# Side-chain replacements in a nanobody against FliT

The target was the flagellar protein FliT from Chitinibacter.

Target sequence: MAVFEQTIAAHCALQQQLEYTLTLARTEQWDELHERVPALVAQMQSLPVALGGLNPAQQQQLAVCIQRTDELIQALQPVLQNWQTELARLLSNLNTEQKVHNAYQVRF

Starting nanobody, numbered sequentially rather than by an antibody scheme: QVQLQESGGGLVQAGGSLRLSCAVSGILNFLNTIYWYRQAPGKQRELVAIIIPLGGTGYADSAKGRFTISRDNTKNTVYLQMDNLKPEDTAVYYCNAVARGVNYWGQGTQVTVSS

Here is the predicted structure of the unmutated complex.
């Protein structure tokens, strides 16, 4: 119950952030977009996925929610490719370029 | 072209381990959620494990504590490590993804656990 609602809420919150980030790309607000990417990646990496105790209807609801999240992440793919290059450059002084590429791991 | 292809199934004694692989290709990539399902004879297909983009994971109650899903993005492969296998784990195991509104299923790999 609480865990299922928390999982759905976390996906919904991420979807809102993804939609806003896409809007920044469409309106060419690149500076703000670049400032948001690290937090967005962290949010994606920490996204809960709880399957225990779910009935079939809840599993279906979760699957639909996940599909929407995946679609939004895929829509950001061209944007993330450009940002991946810039983020790696900003962090390269500490030899962290490989960690950044692995964290985003986008193959275009 | 095949988008998902499972391998690594086989016959194993109870208590043993197997590692299944799901090779991901075509329009599917690192940014797709990958599901593992299984279907035993005469039973409904059931969700076993899920891995979302960037690595969050979830497990059904029957798998928790014994199975581990992981992803190697450099090889575009998702793994299901299955430990302490029981006869009840005998099933065909499928990987699955949904992309652009289309469901993709692998062909399945048979796992048989003898008592």
């Amino acid at each position: 119950m609480a865990v299922f609602e928390q999982t759905i809420a976390a996906h919904c919150a991420l979807q809102q952030q993804l939609e806003y980030t896409l809007t920044l790309a469409r309106t060419e607000q690149w500076d703000e977009l670049h400032e948001r990417v690290p937090a967005l990646v962290a949010q994606m990496q920490s996204l809960p996925v709880a399957l225990g105790g779910l009935n079939p209807a809840q599993q279906q609801q979760l699957a639909v929610c996940i599909q929407r999240t995946d679609e939004l992440i895929q829509a950001l793919q061209p944007v993330l490719q450009n940002w991946q290059t810039e983020l790696a450059r900003l962090l390269s002084n500490l030899n962290t370029e490989q960690k950044v590429h692995n964290a985003y791991q986008v193959r275009f | 072209q095949v988008q998902l292809q499972e391998s690594g199934g086989g016959l194993v004694q109870a208590g043993g381990s197997l590692r299944l692989s799901c090779a991901v290709s075509g329009i599917l990539n690192f940014l797709n959620t990958i599901y593992w399902y299984r279907q035993a004879p005469g039973k409904q297909r059931e969700l076993v494990a899920i891995i979302i983009p960037l690595g969050g994971t979830g497990y059904a109650d029957s798998a928790k504590g014994r199975f581990t899903i992981s992803r190697d993005n450099t090889k575009n492969t998702v793994y299901l490590q299955m430990d302490n296998l029981k006869p009840e784990d005998t099933a065909v195991y499928y990987c699955n993804a949904v992309a652009r509104g289309v469901n993709y299923w692998g062909q399945g790999t048979q796992v048989t656990v003898s008592s």

All structures and binding outcomes here are predictions, with no measurements behind them.

## Round 1: N29D + L54D + G56R

Binder L54 rested against target M44 and Q45, while binder N29 and G56 only grazed target Q77 and L47, respectively. On this prediction, the replacements would make binding much weaker than in the starting baseline. No reliable pose emerged. Putting a charge against methionine may have been costly, but no replacement was tested separately.

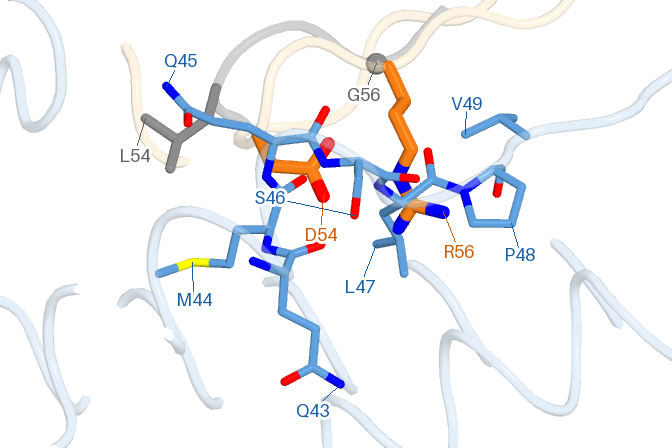
G56R and L54D overlaid on the earlier pose near target M44, Q45 and L47, with old side chains gray, new ones orange and target residues blue. The close-ups each come from a single predicted structure, whose polar contacts are dashed; the text goes by what most predictions agree on, which may be fewer bonds.

## Round 2: T33N

Binder T33, in CDR1, packed against target I66 and hydrogen-bonded to target D70 through its side chain and backbone. In simulations, the variant was predicted to bind far less favorably than the baseline and had no dependable pose. In these surroundings, threonine's methyl and hydroxyl may have been hard to replace.

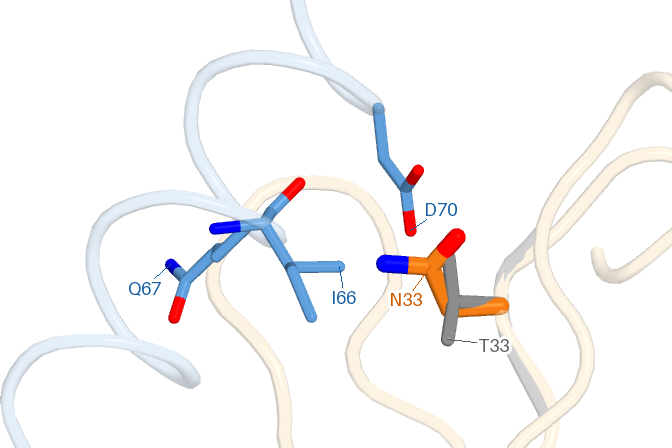
T33N overlaid on the earlier pose, beside target I66, Q67 and D70.

## Round 3: T33N + I52M + G58L

Binder T33 met target I66 and D70, binder I52 lay against target L47 and V49, and binder G58 brushed target V49 and L51. Predicted binding after these replacements was much weaker, with the pose uncertain. T33N alone had done similar damage, so the others could not be judged.

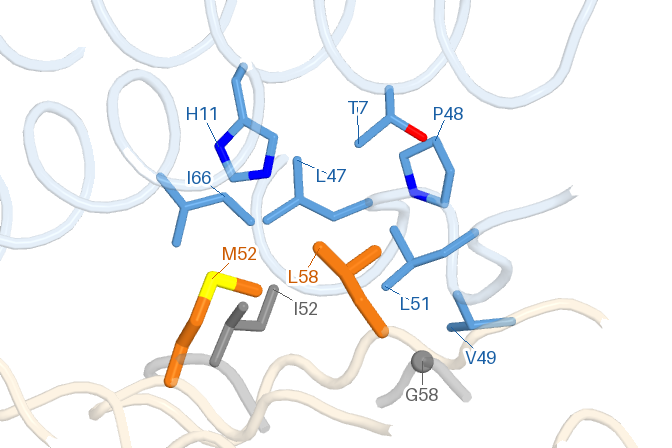
I52M and G58L near target L47, V49, L51 and I66.

## Round 4: I52D

Binder I52, in CDR2, covered L47 and V49 in a target loop. The affinity prediction for I52D fell sharply, and no convincing pose was found. Aspartate probably paid to shed its water against a greasy surface that offered no compensating charge.

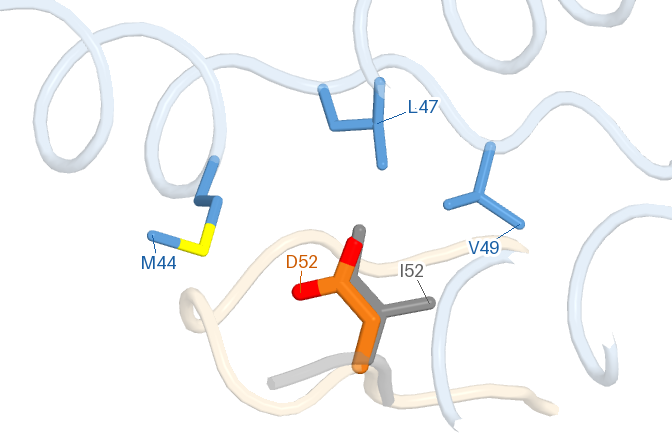
I52D overlaid on the earlier pose, near target M44, L47 and V49.

## Round 5: F30S

Binder F30, in CDR1, had no lasting contact with the target. Taken alone, F30S was predicted to tighten binding, and it entered the baseline. Serine made no steady contact either, so the contacts did not explain the gain.

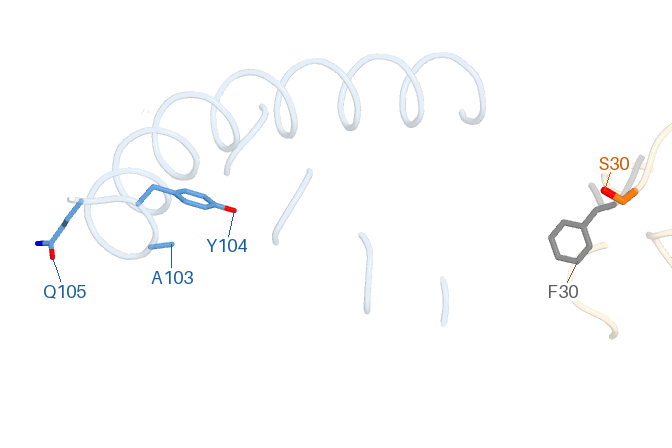
F30S with target A103, Y104 and Q105.

## Round 6: I50Y

Binder I50, in CDR2, sat against target V49 and L51. With tyrosine in place, the nanobody was expected to bind far more loosely, and its pose could not be established. The large ring may not have fitted a space suited to isoleucine.

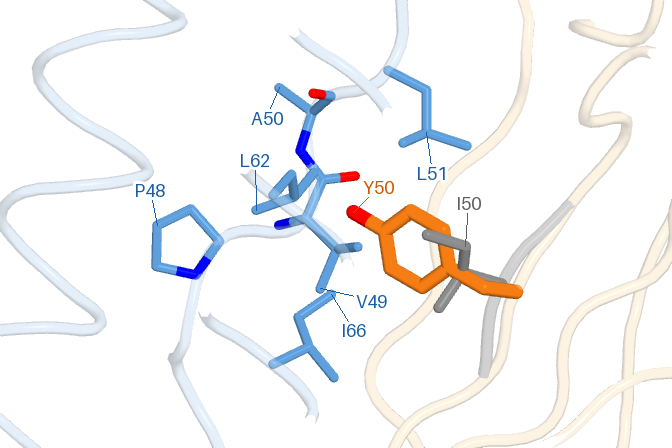
I50Y overlaid on the earlier pose, near target V49, L51 and I66.

## Round 7: N32R + P53F + G56R

Binder N32 hydrogen-bonded to target Q74, binder P53 lay on target D70 and I73, and binder G56 skimmed target V49. On this prediction, the replacements would strengthen binding, and all three joined the baseline.

Binder R32 formed a salt bridge with target D70 and leaned on target Q74. Binder F53 spread across target M44, L47, T69 and I73. Binder R56 packed on target Q45 and hydrogen-bonded to the backbone of target Q45 and L47. Charge pairing, nonpolar burial and backbone recognition could each have helped, but this round did not separate them.

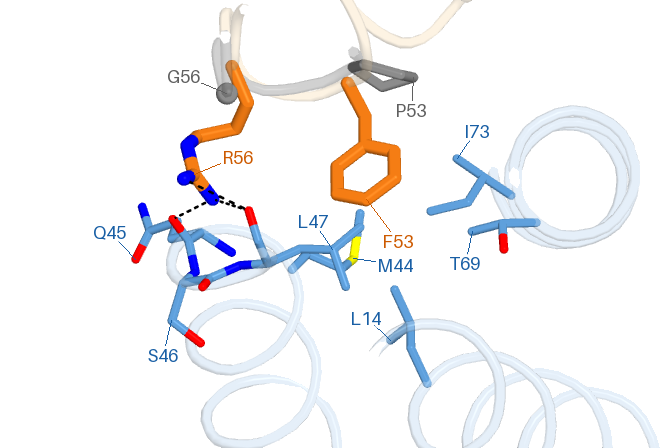
P53F and G56R among target M44, Q45, L47, T69 and I73.

## Round 8: R56H

Binder R56, in CDR2, lay along target Q45 and bonded to the backbone of target Q45 and L47. The simulated R56H variant was expected to bind far less favorably than the baseline. Histidine preserved the contacts with target Q45 but lost the bond to target L47, perhaps lacking arginine's reach and flexibility.

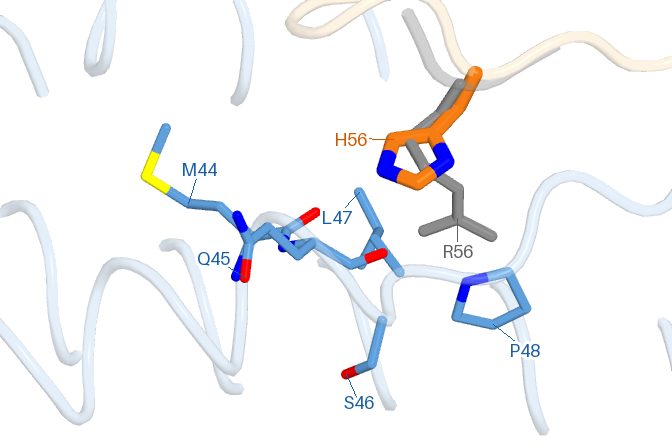
R56H beside target Q45, S46 and L47.

## Round 9: N29F + F53S + R56T

Binder N29 hydrogen-bonded to target Q74 and Q77, binder F53 covered target M44, L47, T69 and I73, and binder R56 held the target backbone. Computed binding after these replacements was much weaker.

Binder F29 found no stable partner, S53 scarcely reached target I73, and T56 packed on target V49 without the backbone bonds. The salt bridge from binder R32 to target D70 also disappeared. Any of these losses could have contributed.

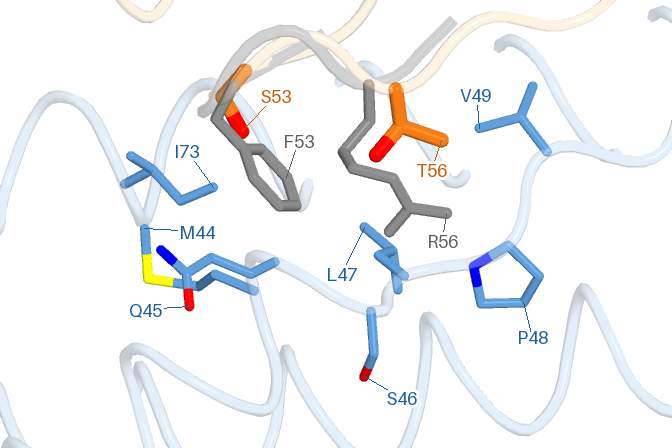
R56T and F53S near target M44, Q45, L47, V49 and I73.

## Round 10: R56A

Binder R56 supplied hydrogen bonds to the backbone of target Q45 and L47. The affinity forecast for R56A dropped below the baseline. Alanine only brushed target Q45, L47 and V49. Binder I50 and I52 regained packing on that loop, apparently too little to offset the missing arginine.

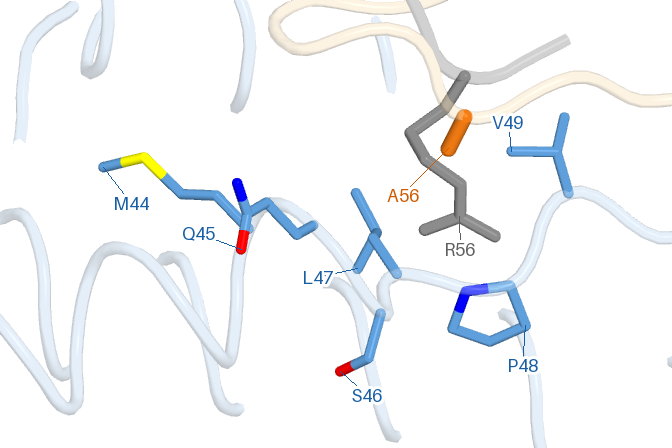
R56A near target Q45, L47 and V49.

## Round 11: R32Q + L54Y + Y59I

Binder R32 paired with target D70 and touched Q74, binder L54 packed on target M44 and Q45, and binder Y59 grazed target L51 and G52. Taken together, the replacements were predicted to loosen binding greatly.

Binder Q32 lost the salt bridge, and I59 scarcely met target L51. Binder Y54 reached target M44, L47 and I73, while binder F53 lost target M44. Lost charge pairing and competition between the rings were both plausible causes.

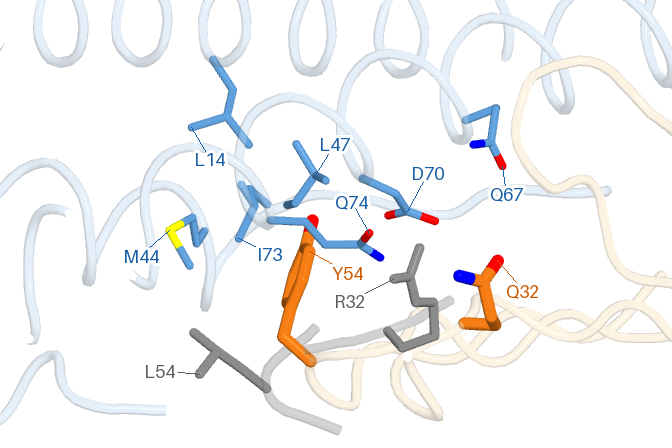
L54Y and R32Q near target M44, L47, D70, I73 and Q74.

## Round 12: R56E

Binder R56 offered a positive, hydrogen-donating tip to the backbone of target Q45 and L47. With glutamate installed, modelled binding was far looser. Binder E56 packed on target L47 without those bonds, despite a new salt bridge from binder R32 to target E71. A carboxylate cannot donate to backbone carbonyls and may have been repelled by them.

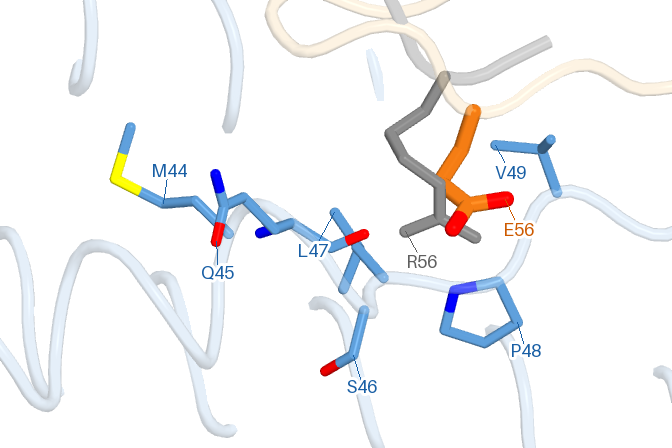
R56E beside target Q45, L47 and V49.

## Round 13: I50V

In this baseline, binder I50 touched target L51 and I66. On this prediction, I50V would weaken binding. Valine kept target L51 but no longer reached I66. Together with the tyrosine result, this suggested a narrow size preference.

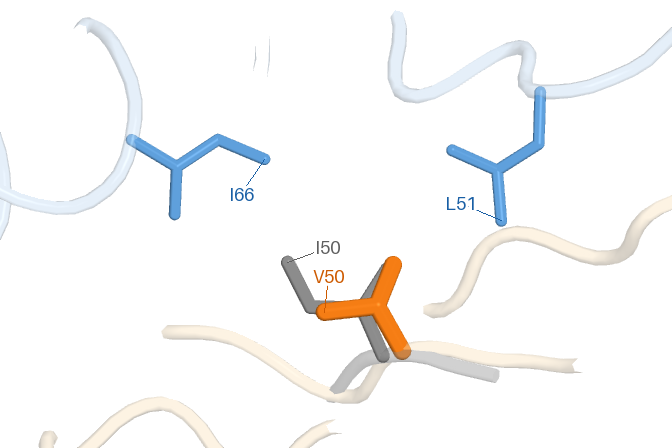
I50V with target L51 and I66.

## Round 14: R56S

Binder R56 combined packing on target Q45 with bonds to the backbone of target Q45 and L47. In simulations, the R56S variant was predicted to bind less favorably than the baseline.

Serine retained the backbone bonds but lost the packing, and binder R32 switched its salt bridge from target D70 to E71. Those bonds alone thus seemed insufficient, and arginine's length or charge probably mattered too. The contacts did not explain why alanine and serine cost less than histidine.

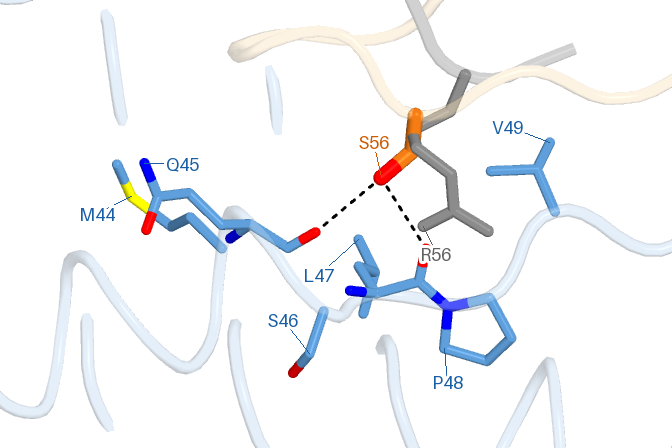
R56S beside target Q45, S46 and L47.

## Round 15: T33N

Binder T33 now packed on target I66 and D70 and still hydrogen-bonded to D70. Predicted binding after T33N was stronger, and the replacement was carried forward.

Asparagine kept target I66 and a hydrogen bond to D70, though not the one through its own backbone. Binder R32 gained packing on target D70, and binder framework residues Y37 and Q44 met target Q59 and P56, respectively. Binder L31 lost target I73 and Q77, and binder I52 lost target V49. The reversal from round 2 suggested that the intervening replacements had allowed a slightly different seating that suited asparagine.

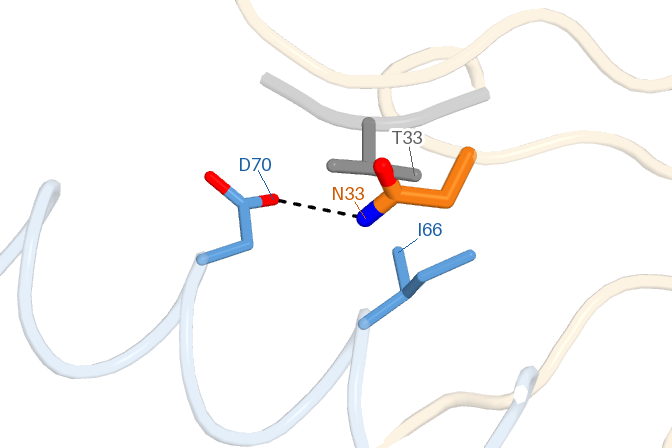
T33N beside target I66 and D70.

## Round 16: I34M

Binder I34, in CDR1, made no persistent target contact. The affinity prediction for I34M was essentially level, and the baseline kept isoleucine. Methionine also stayed clear of the target, which probably explained the indifference.

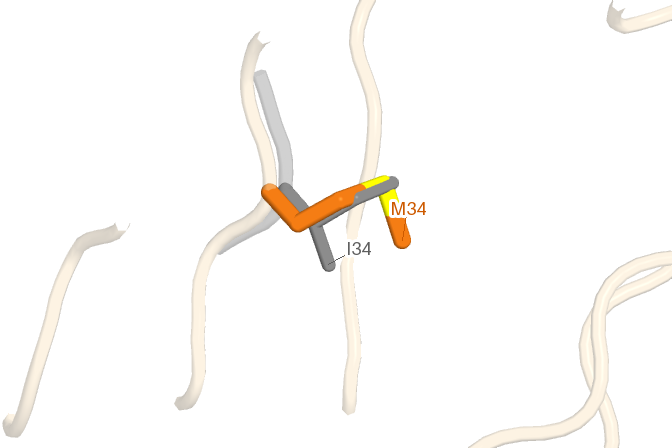
I34M, with no target residue close enough to be drawn.

## Round 17: R32N

Binder R32 packed against target D70 and Q74 and formed a salt bridge with D70. Taken alone, R32N was predicted to loosen binding greatly.

Asparagine still touched and hydrogen-bonded to target D70, and binder S30 now bonded to it as well. However, binder N33 lost its bond to that aspartate, and the framework contacts from binder Y37 and Q44 to target Q59 and P56 vanished. Neutral hydrogen bonds apparently could not substitute for the charge pair.

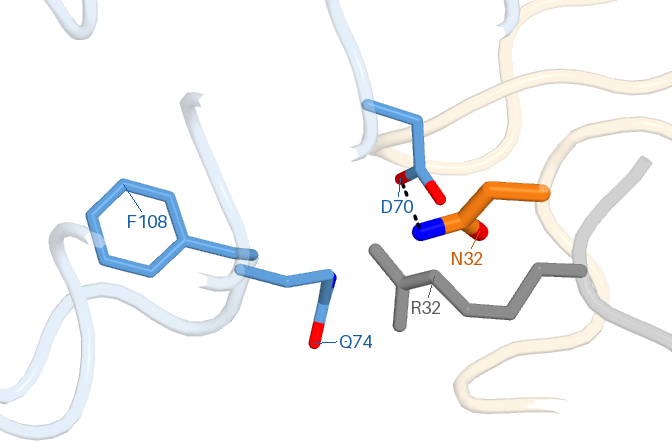
R32N near target D70, Q74 and F108.

## What the predictions favor

The best design carried F30S + N32R + T33N + P53F + G56R and was predicted to bind far better than the start, with a confidently modelled interface.

Final sequence: QVQLQESGGGLVQAGGSLRLSCAVSGILNSLRNIYWYRQAPGKQRELVAIIIFLGRTGYADSAKGRFTISRDNTKNTVYLQMDNLKPEDTAVYYCNAVARGVNYWGQGTQVTVSS

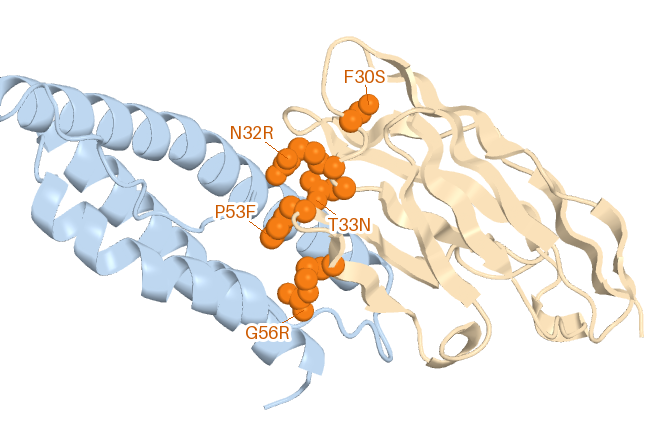
The whole final complex, with the target pale blue, the binder pale orange and side chains that differ from the start as orange spheres.

The predictions favor arginine at binder position 32, paired with target D70, and at binder position 56, bonding to the backbone of target M44, Q45 and L47. Asparagine at binder position 33 was preferred beside target I66 and D70, but only after the other retained replacements were present. Serine outperformed phenylalanine at binder position 30 for unclear reasons.

The modelled interface also relies on nonpolar CDR2 side chains. Binder I50 met target L51, I52 met target I66, and L54 met target M44 and F108. Binder F53 spanned target H11, L47, I66, T69, D70 and I73, although its contribution was never isolated. Around these, binder Y35, Y37, Q44, L47 and V98 packed against target A63, Q59, P56, L51 and Q67, respectively.

The predictions argue against acidic side chains at binder positions 52 and 56, against exchanging either arginine for a shorter neutral residue, and against enlarging binder I50 to tyrosine or trimming it to valine.